# Designing a minibinder for an AlpA family protein

The target is a bacterial protein of the AlpA family of phage regulators.

Target sequence: MSELRLYRLADIIGDKKQGIKPIIPVGRSSWYRGVQDGRYPKPVMLTKATPAWRSDEIDALIEKVSQESAAQR

Its site spans helical residues, including Leu9, Arg28, Tyr32, Val35 and Gln36, the strand residues Met45, Thr50 and Pro51, and a loop carrying Lys48 and Ala49. The 78-residue binder meets that loop with helix 2 and the target's helical face with helix 3.

Starting binder: SGRFYEYLKEGLDLIAKYPNDTTLQAKGEEFKASAIENRKKFEKAVKAGKDTEDIIAFVEYLYNQIKTLAAKAEAANQ

Here is the predicted structure of the unmutated complex.
Amino acid sequence: MSELRLYRLADIIGDKKQGIKPIIPVGRSSWYRGVQDGRYPKPVMLTKATPAWRSDEIDALIEKVSQESAAQR
Amino acid sequence: SGRFYEYLKEGLDLIAKYPNDTTLQAKGEEFKASAIENRKKFEKAVKAGKDTEDIIAFVEYLYNQIKTLAAKAEAANQ
Repeated sequence: MSELRLYRLADIIGDKKQGIKPIIPVGRSSWYRGVQDGRYPKPVMLTKATPAWRSDEIDALIEKVSQESAAQR
Repeated sequence: SGRFYEYLKEGLDLIAKYPNDTTLQAKGEEFKASAIENRKKFEKAVKAGKDTEDIIAFVEYLYNQIKTLAAKAEAANQ
């Protein structure tokens, strides 16, 4: 029972000024570097200047990172 | 910030440098359209005294996509 959402950047990495807790606690530059390198999902564009990310891809990223960490323990 | 405008200028310069690379030129049209909207967004945020770091980071990301394709265009010309 999953509902697809679109996350904005602040929804993913958090924003202390807005009181938004991070889902993936990395810096802004680190996030975009990961997107460029294919480690993080590519955005969908809500407008030509407004990137957003599919929640199912963010969930899959969390699962992938969790499995990789468990395999290294 | 001055880095926002530098990313736009450098991106446009790279697009112009390899006019015959069709992959770069196609991405370049996307870059140009996004640059118009991001410049509006950036200047509105500056005028309102709002944080611009997310806008700058996204434009840097767009610039790095252009830079990667421009490097491939340069290699293909050798």

All structures and changes in binding described here are predictions, not measurements. Each variant carries mutations in the binder and is compared with the parent, the best design so far.

## The target loop and the Tyr32 patch

Problem: What does Ser34→Lys/Gln65→Ile/Leu69→Arg do to the starting design?

Solution: It is expected to help, and becomes the parent. Binder Ser34 hydrogen-bonds to the backbone of target Lys48, whereas Lys34 packs against that residue and binder Asn38 supplies a backbone bond instead. Binder Asn64 gains a backbone hydrogen bond with target Gln36. Position 65 still only grazes the target and 69 has no lasting contact, but no mutation can be credited alone.

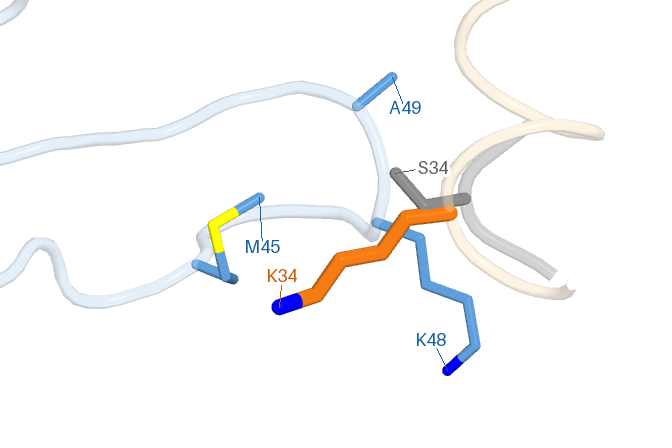
Ser34→Lys near target Met45, Lys48 and Ala49, with the old side chain gray, the new one orange and target residues blue. Each close-up shows one of several predicted models, with close polar atoms joined by dashes; the text counts only contacts that most of the models share.

Problem: How does Lys41→Gln/Glu53→Asp/Tyr61→Phe compare?

Solution: This variant is expected to reduce affinity. Binder Lys41 packs against target Ala49 and hydrogen-bonds to its backbone, while Gln41 hardly reaches it. That loss may outweigh both the removal of a like charge near target Arg8 and the new salt bridge from Asp53 to target Arg28. Phe61 keeps the tyrosine's packing.

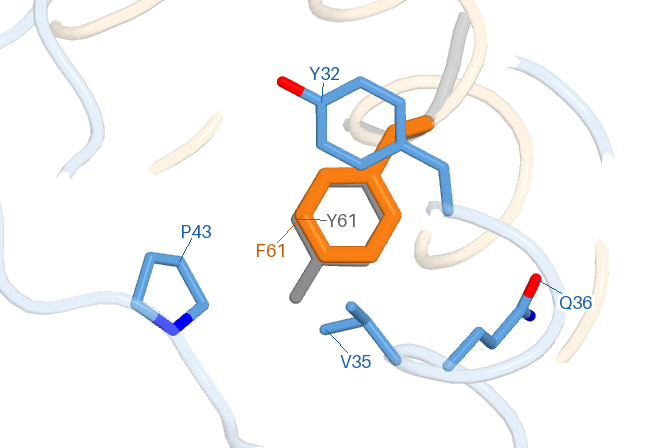
Tyr61→Phe beside target Tyr32, Val35, Gln36 and Pro43.

Problem: What follows from Asn38→Gln/Phe58→Leu?

Solution: The pair is expected to hurt badly, and no reliable complex is modelled. In the parent, Phe58 lies against target Tyr32, Met45 and Pro51. Leucine may fill this hydrophobic patch poorly, and the longer Gln38 may misplace the amide that bonds to the target loop.

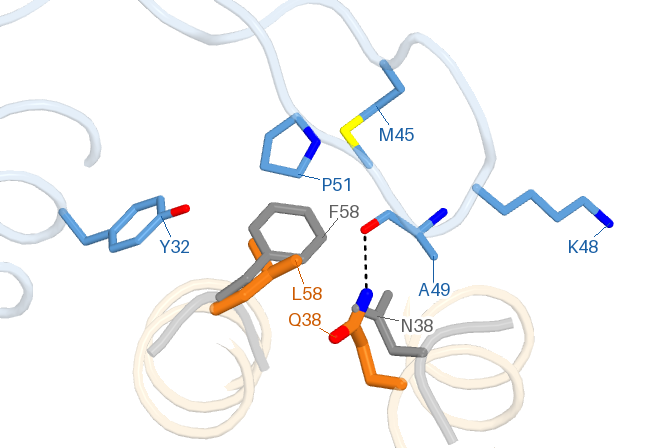
Phe58→Leu and Asn38→Gln with target Tyr32, Met45, Lys48, Ala49 and Pro51.

Problem: How does Asn38→Leu/Asp51→Glu/Ile65→Tyr fare?

Solution: It is expected to reduce affinity sharply. Leu38 still packs on target Ala49, but cannot make asparagine's hydrogen bond to the target Lys48 backbone. Binder positions 51 and 65 remain marginal. A bulky nonpolar group may sit poorly beside the loop's polar backbone.

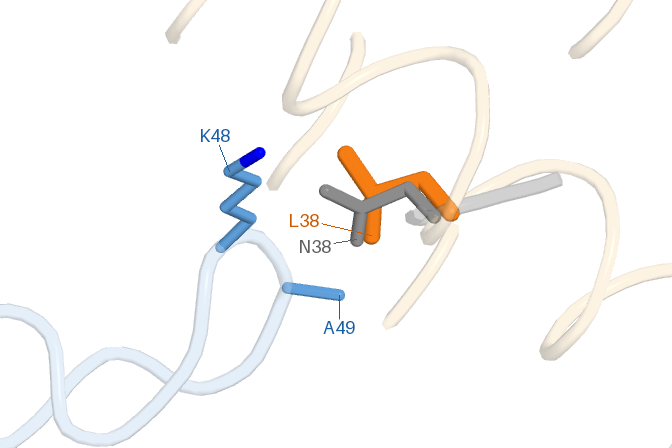
Asn38→Leu next to target Lys48 and Ala49.

## Target Arg28 and the flanking contacts

Problem: What is the effect of Glu53→Gly/Glu60→Lys/Ile65→Val?

Solution: These mutations are expected to hurt greatly. Gly53 gives up most of glutamate's packing on target Arg28, Lys60 loses a faint contact with target Ser29, and Val65 stays peripheral. Glycine may also loosen the helix, and the added net positive charge probably suits this basic region poorly.

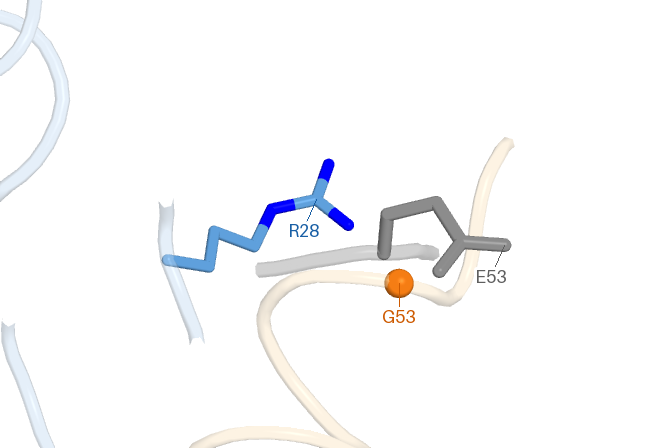
Glu53→Gly beside target Arg28.

Problem: What happens with Glu37→Gln/Lys41→Phe/Thr68→Lys?

Solution: The variant is expected to reduce affinity severely, and its placement becomes uncertain. In the parent, Glu37 packs on target Lys48, Lys41 bonds to target Ala49, and Thr68 bonds to target Gln36. Phenylalanine's side chain cannot make such a bond, but any of the mutations could be responsible.

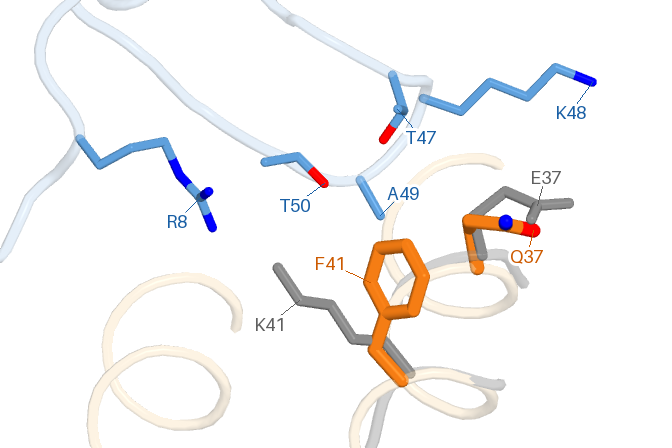
Lys41→Phe and Glu37→Gln near target Arg8, Lys48, Ala49 and Thr50.

Problem: Where does Glu53→Tyr/Phe58→Ala/Tyr61→Phe lead?

Solution: It is expected to hurt a great deal, with no convincing docked structure. Alanine cannot span target Tyr32, Met45 and Pro51 as Phe58 does, which plausibly leaves a gap. Tyr53 also removes an acid beside target Arg28, and Phe61 drops a hydroxyl.

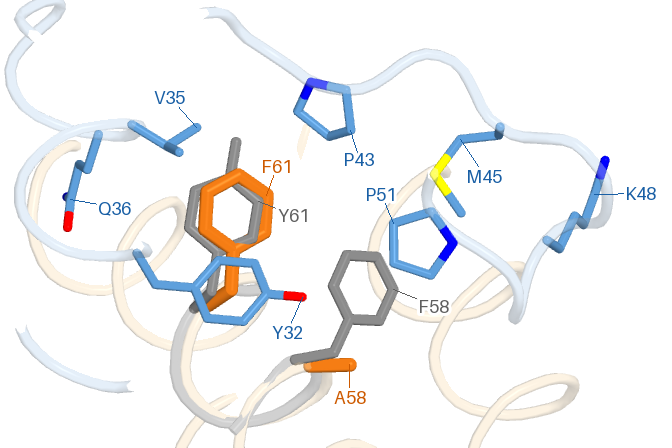
Tyr61→Phe and Phe58→Ala, overlaid on the parent's pose, with target Tyr32, Val35, Gln36, Met45 and Pro51.

Problem: What does Glu37→Ile/Asp54→Gln do?

Solution: It is expected to reduce affinity markedly, and the model finds no dependable binding mode. The parent's Asp54 packs on target Leu9 and Arg28 and forms a salt bridge with the arginine. Neutral glutamine cannot keep that charge pair, while Ile37 removes an acid beside target Lys48.

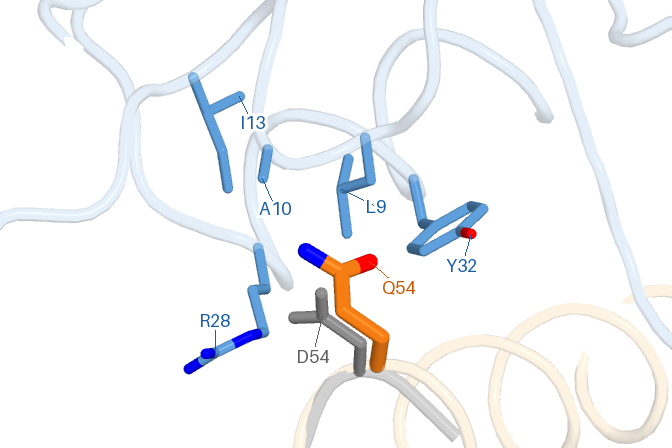
Asp54→Gln, overlaid on the parent's pose, with target Leu9, Arg28 and Tyr32.

## Binder positions 41, 54 and 58

Problem: How does Lys41→Arg/Ile65→Gln perform?

Solution: Although position 65 merely regains its starting residue, the variant is expected to hurt substantially. Arg41 packs on target Ala49 without lysine's backbone bond. Binder Ala33 and Lys34 lose their packing on target Lys48, and binder Asn38 shifts its bond to target Ala49. The larger guanidinium group may disturb how helix 2 sits.

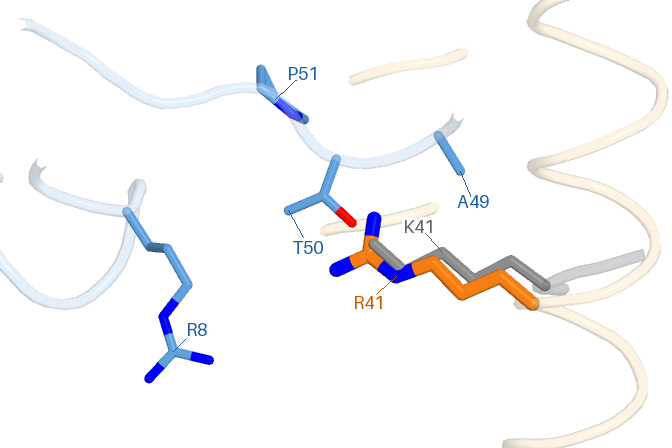
Lys41→Arg near target Arg8, Ala49, Thr50 and Pro51.

Problem: What comes of Ala33→Leu/Lys41→Arg/Ala57→Gln?

Solution: This set is expected to reduce affinity steeply, leaving the complex poorly defined. The parent's Ala33 rests against target Lys48, and its Ala57 against target Arg28 and Tyr32. Larger side chains may not fit there, though Arg41 confounds that reading.

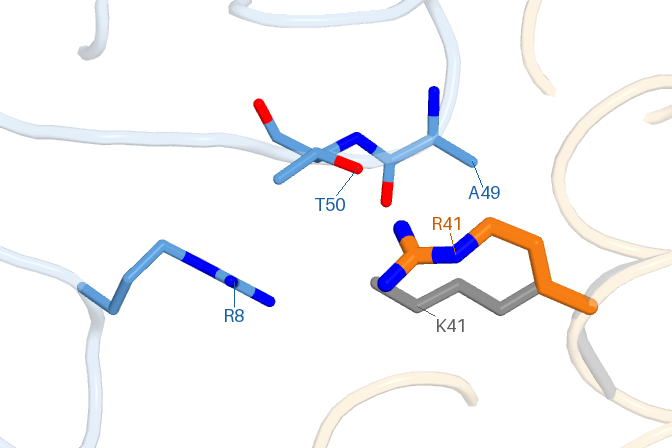
Lys41→Arg, overlaid on the parent's pose, with target Arg8, Ala49 and Thr50.

Problem: What is the result of Asp54→Ser/Asn64→Gln?

Solution: The two are expected to hurt considerably, and the binder cannot be placed with confidence. Serine lacks the charge to pair with target Arg28 as Asp54 does. Lengthening Asn64 could also disturb its backbone hydrogen bond with target Gln36.

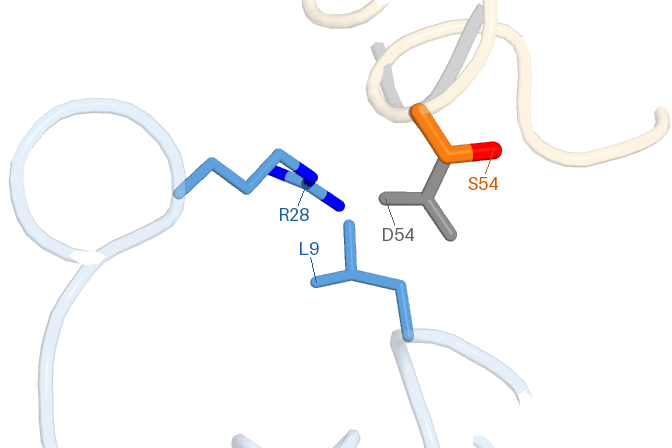
Asp54→Ser, overlaid on the parent's pose, with target Leu9 and Arg28.

Problem: How does Lys41→Arg/Phe58→Trp compare?

Solution: It is expected to reduce affinity strongly. Trp58 keeps phenylalanine's contacts and adds target Pro43, and Arg41 retains the bond to target Ala49. Yet binder Ala33, Lys34 and Asn38 again lose their contacts with target Lys48. That pattern also appears with Lys41→Arg/Ile65→Gln, so arginine may be the cause rather than tryptophan.

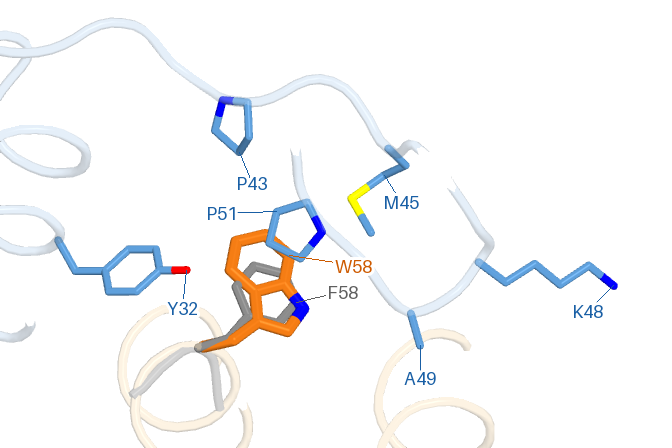
Phe58→Trp among target Tyr32, Pro43, Met45 and Pro51.

Problem: What happens with Glu37→Lys/Asp54→Leu?

Solution: The variant is expected to hurt severely and yields no trustworthy complex. Leucine might suit target Leu9, but it forfeits the salt bridge to target Arg28. Lys37 meanwhile puts a positive charge where glutamate packed on target Lys48.

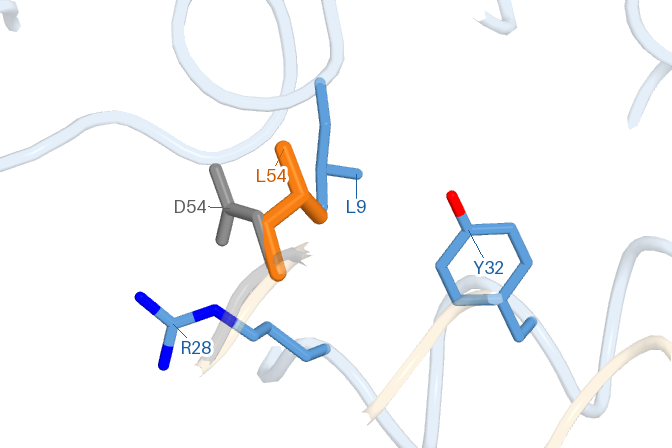
Asp54→Leu, overlaid on the parent's pose, with target Leu9, Arg28 and Tyr32.

Problem: And with Glu53→Trp/Asp54→Val?

Solution: This pair is expected to reduce affinity greatly, again without a settled binding mode. Both acids that contact target Arg28 become hydrophobic, probably leaving its charge without a partner.

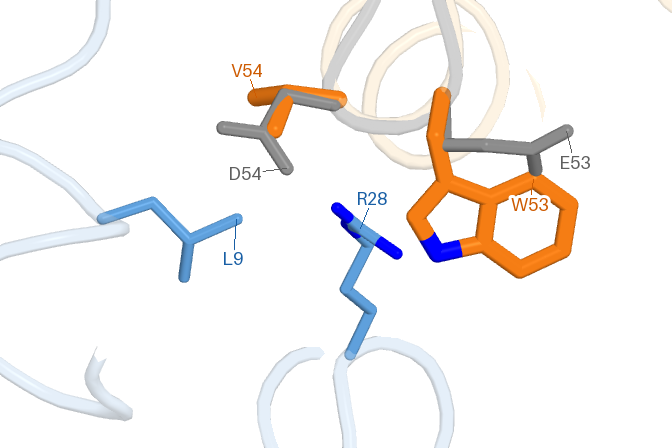
Asp54→Val and Glu53→Trp, overlaid on the parent's pose, with target Leu9 and Arg28.

## The target loop and the Gln36 edge

Problem: What does Pro19→Ser/Asn38→Ser do?

Solution: It is expected to enhance affinity, and replaces the parent. Ser38 gives up asparagine's bond to target Lys48 and only brushes target Ala49. However, binder Glu37 and Phe58 now pack on that alanine, and binder Lys41 gains a hydrogen bond to target Thr50. Binder Asp54 loses its packing on target Arg28 but keeps the salt bridge.

A small polar residue at 38 may let its neighbours settle closer, so the lost bond alone probably does not explain the Leu38 result. Position 19 makes no stable target contact, but could contribute indirectly.

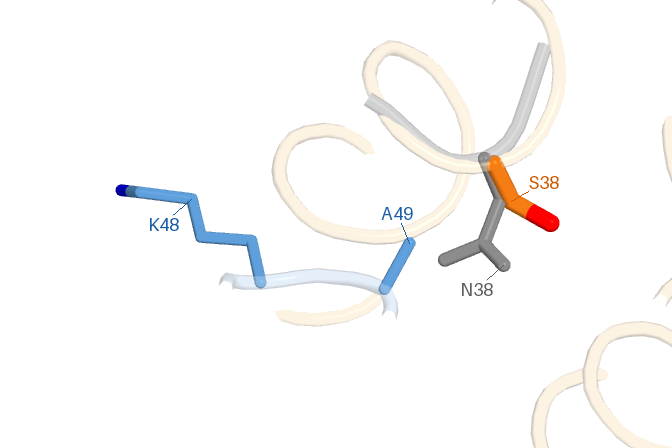
Asn38→Ser beside target Lys48 and Ala49.

Problem: How does Glu53→Gln/Tyr61→Phe/Thr68→Ser fare?

Solution: It is expected to hurt. Gln53 loses most of the packing on target Arg28, and Ser68 loses threonine's hydrogen bond to target Gln36. Phe61 still packs on target Tyr32, Val35 and Gln36, although the missing hydroxyl cannot be ruled out as a cause.

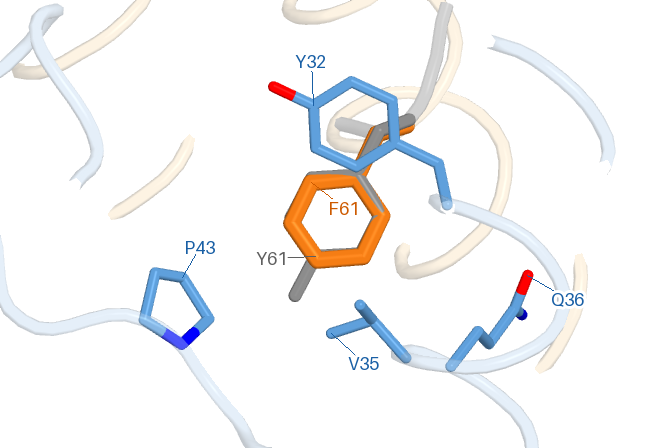
Tyr61→Phe with target Tyr32, Val35, Gln36 and Pro43.

Problem: What follows from Ser38→Ala/Tyr61→His?

Solution: The pair is expected to reduce affinity drastically, and no credible docking emerges. Histidine is smaller and more polar than tyrosine, and may cover target Tyr32 and Val35 poorly. Ala38 removes a hydroxyl near target Ala49, which may also matter.

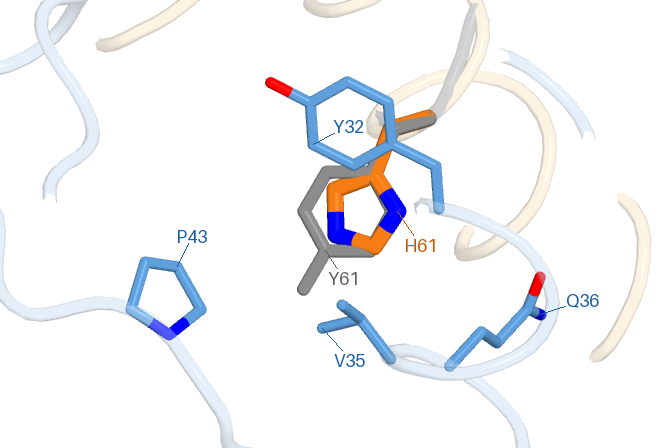
Tyr61→His, overlaid on the parent's pose, with target Tyr32, Val35, Gln36 and Pro43.

Problem: What is the effect of Lys41→Asp/Asp54→Glu/Glu60→Asn?

Solution: This variant is expected to hurt. Asp41 loses lysine's bonds to target Ala49 and Thr50, and Asn60 loses the bond that the parent's Glu60 makes to target Ser29. Glu54 still packs on target Leu9, but pairs with target Arg8 instead of Arg28. Of the replacements tried at 54, only this acidic one keeps a defined complex, suggesting that the charge matters.

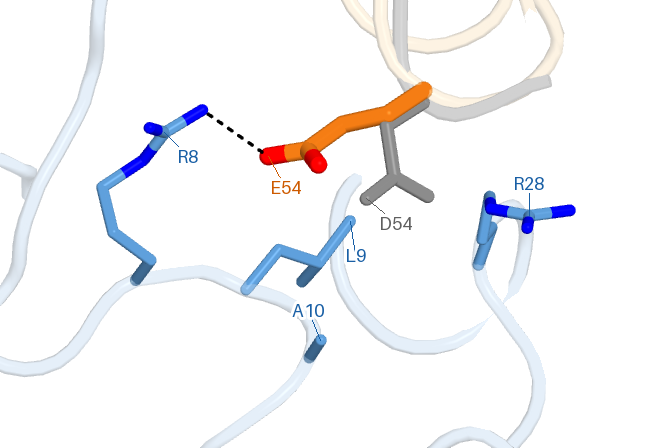
Asp54→Glu among target Arg8, Leu9, Ala10 and Arg28.

## The whole interface

The best design carries Pro19→Ser/Ser34→Lys/Asn38→Ser/Gln65→Ile/Leu69→Arg. Its interface is confidently modelled, and it is expected to enhance affinity greatly over the start.

Final binder: SGRFYEYLKEGLDLIAKYSNDTTLQAKGEEFKAKAIESRKKFEKAVKAGKDTEDIIAFVEYLYNIIKTRAAKAEAANQ

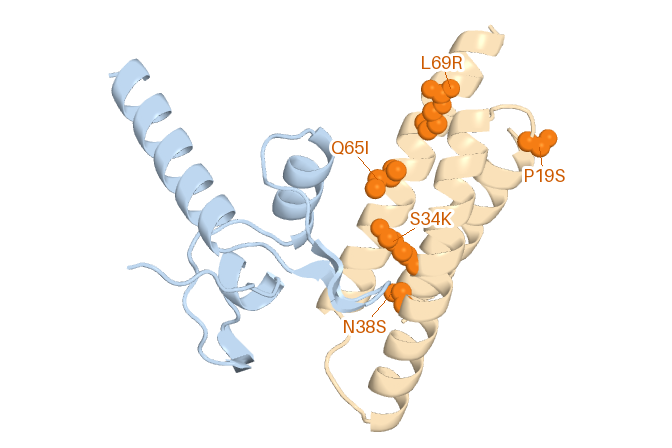
The final complex, with the target pale blue, the binder pale orange and side chains that differ from the start as orange spheres.

Because the mutations come in groups, each preference is an inference. The predictions favor an aromatic centre, with binder Phe58 against target Tyr32, Met45, Ala49 and Pro51, binder Tyr61 against target Tyr32, Val35 and Gln36, and a small Ala57 alongside. They favor acids beside the target's basic residues: binder Asp54 and Glu53 at target Arg28, binder Glu37 at target Lys48, and binder Asp51 forming a salt bridge with target Lys17.

Along the target loop, they favor binder Lys34 for packing, a small polar Ser38, and Lys41 for hydrogen bonds. Binder Glu60 bonds to target Ser29, and binder Asn64 and Thr68 to target Gln36. They disfavor neutral residues at binder position 54, smaller side chains at 58, histidine at 61, bulk at 38, and replacing Lys41, even with arginine.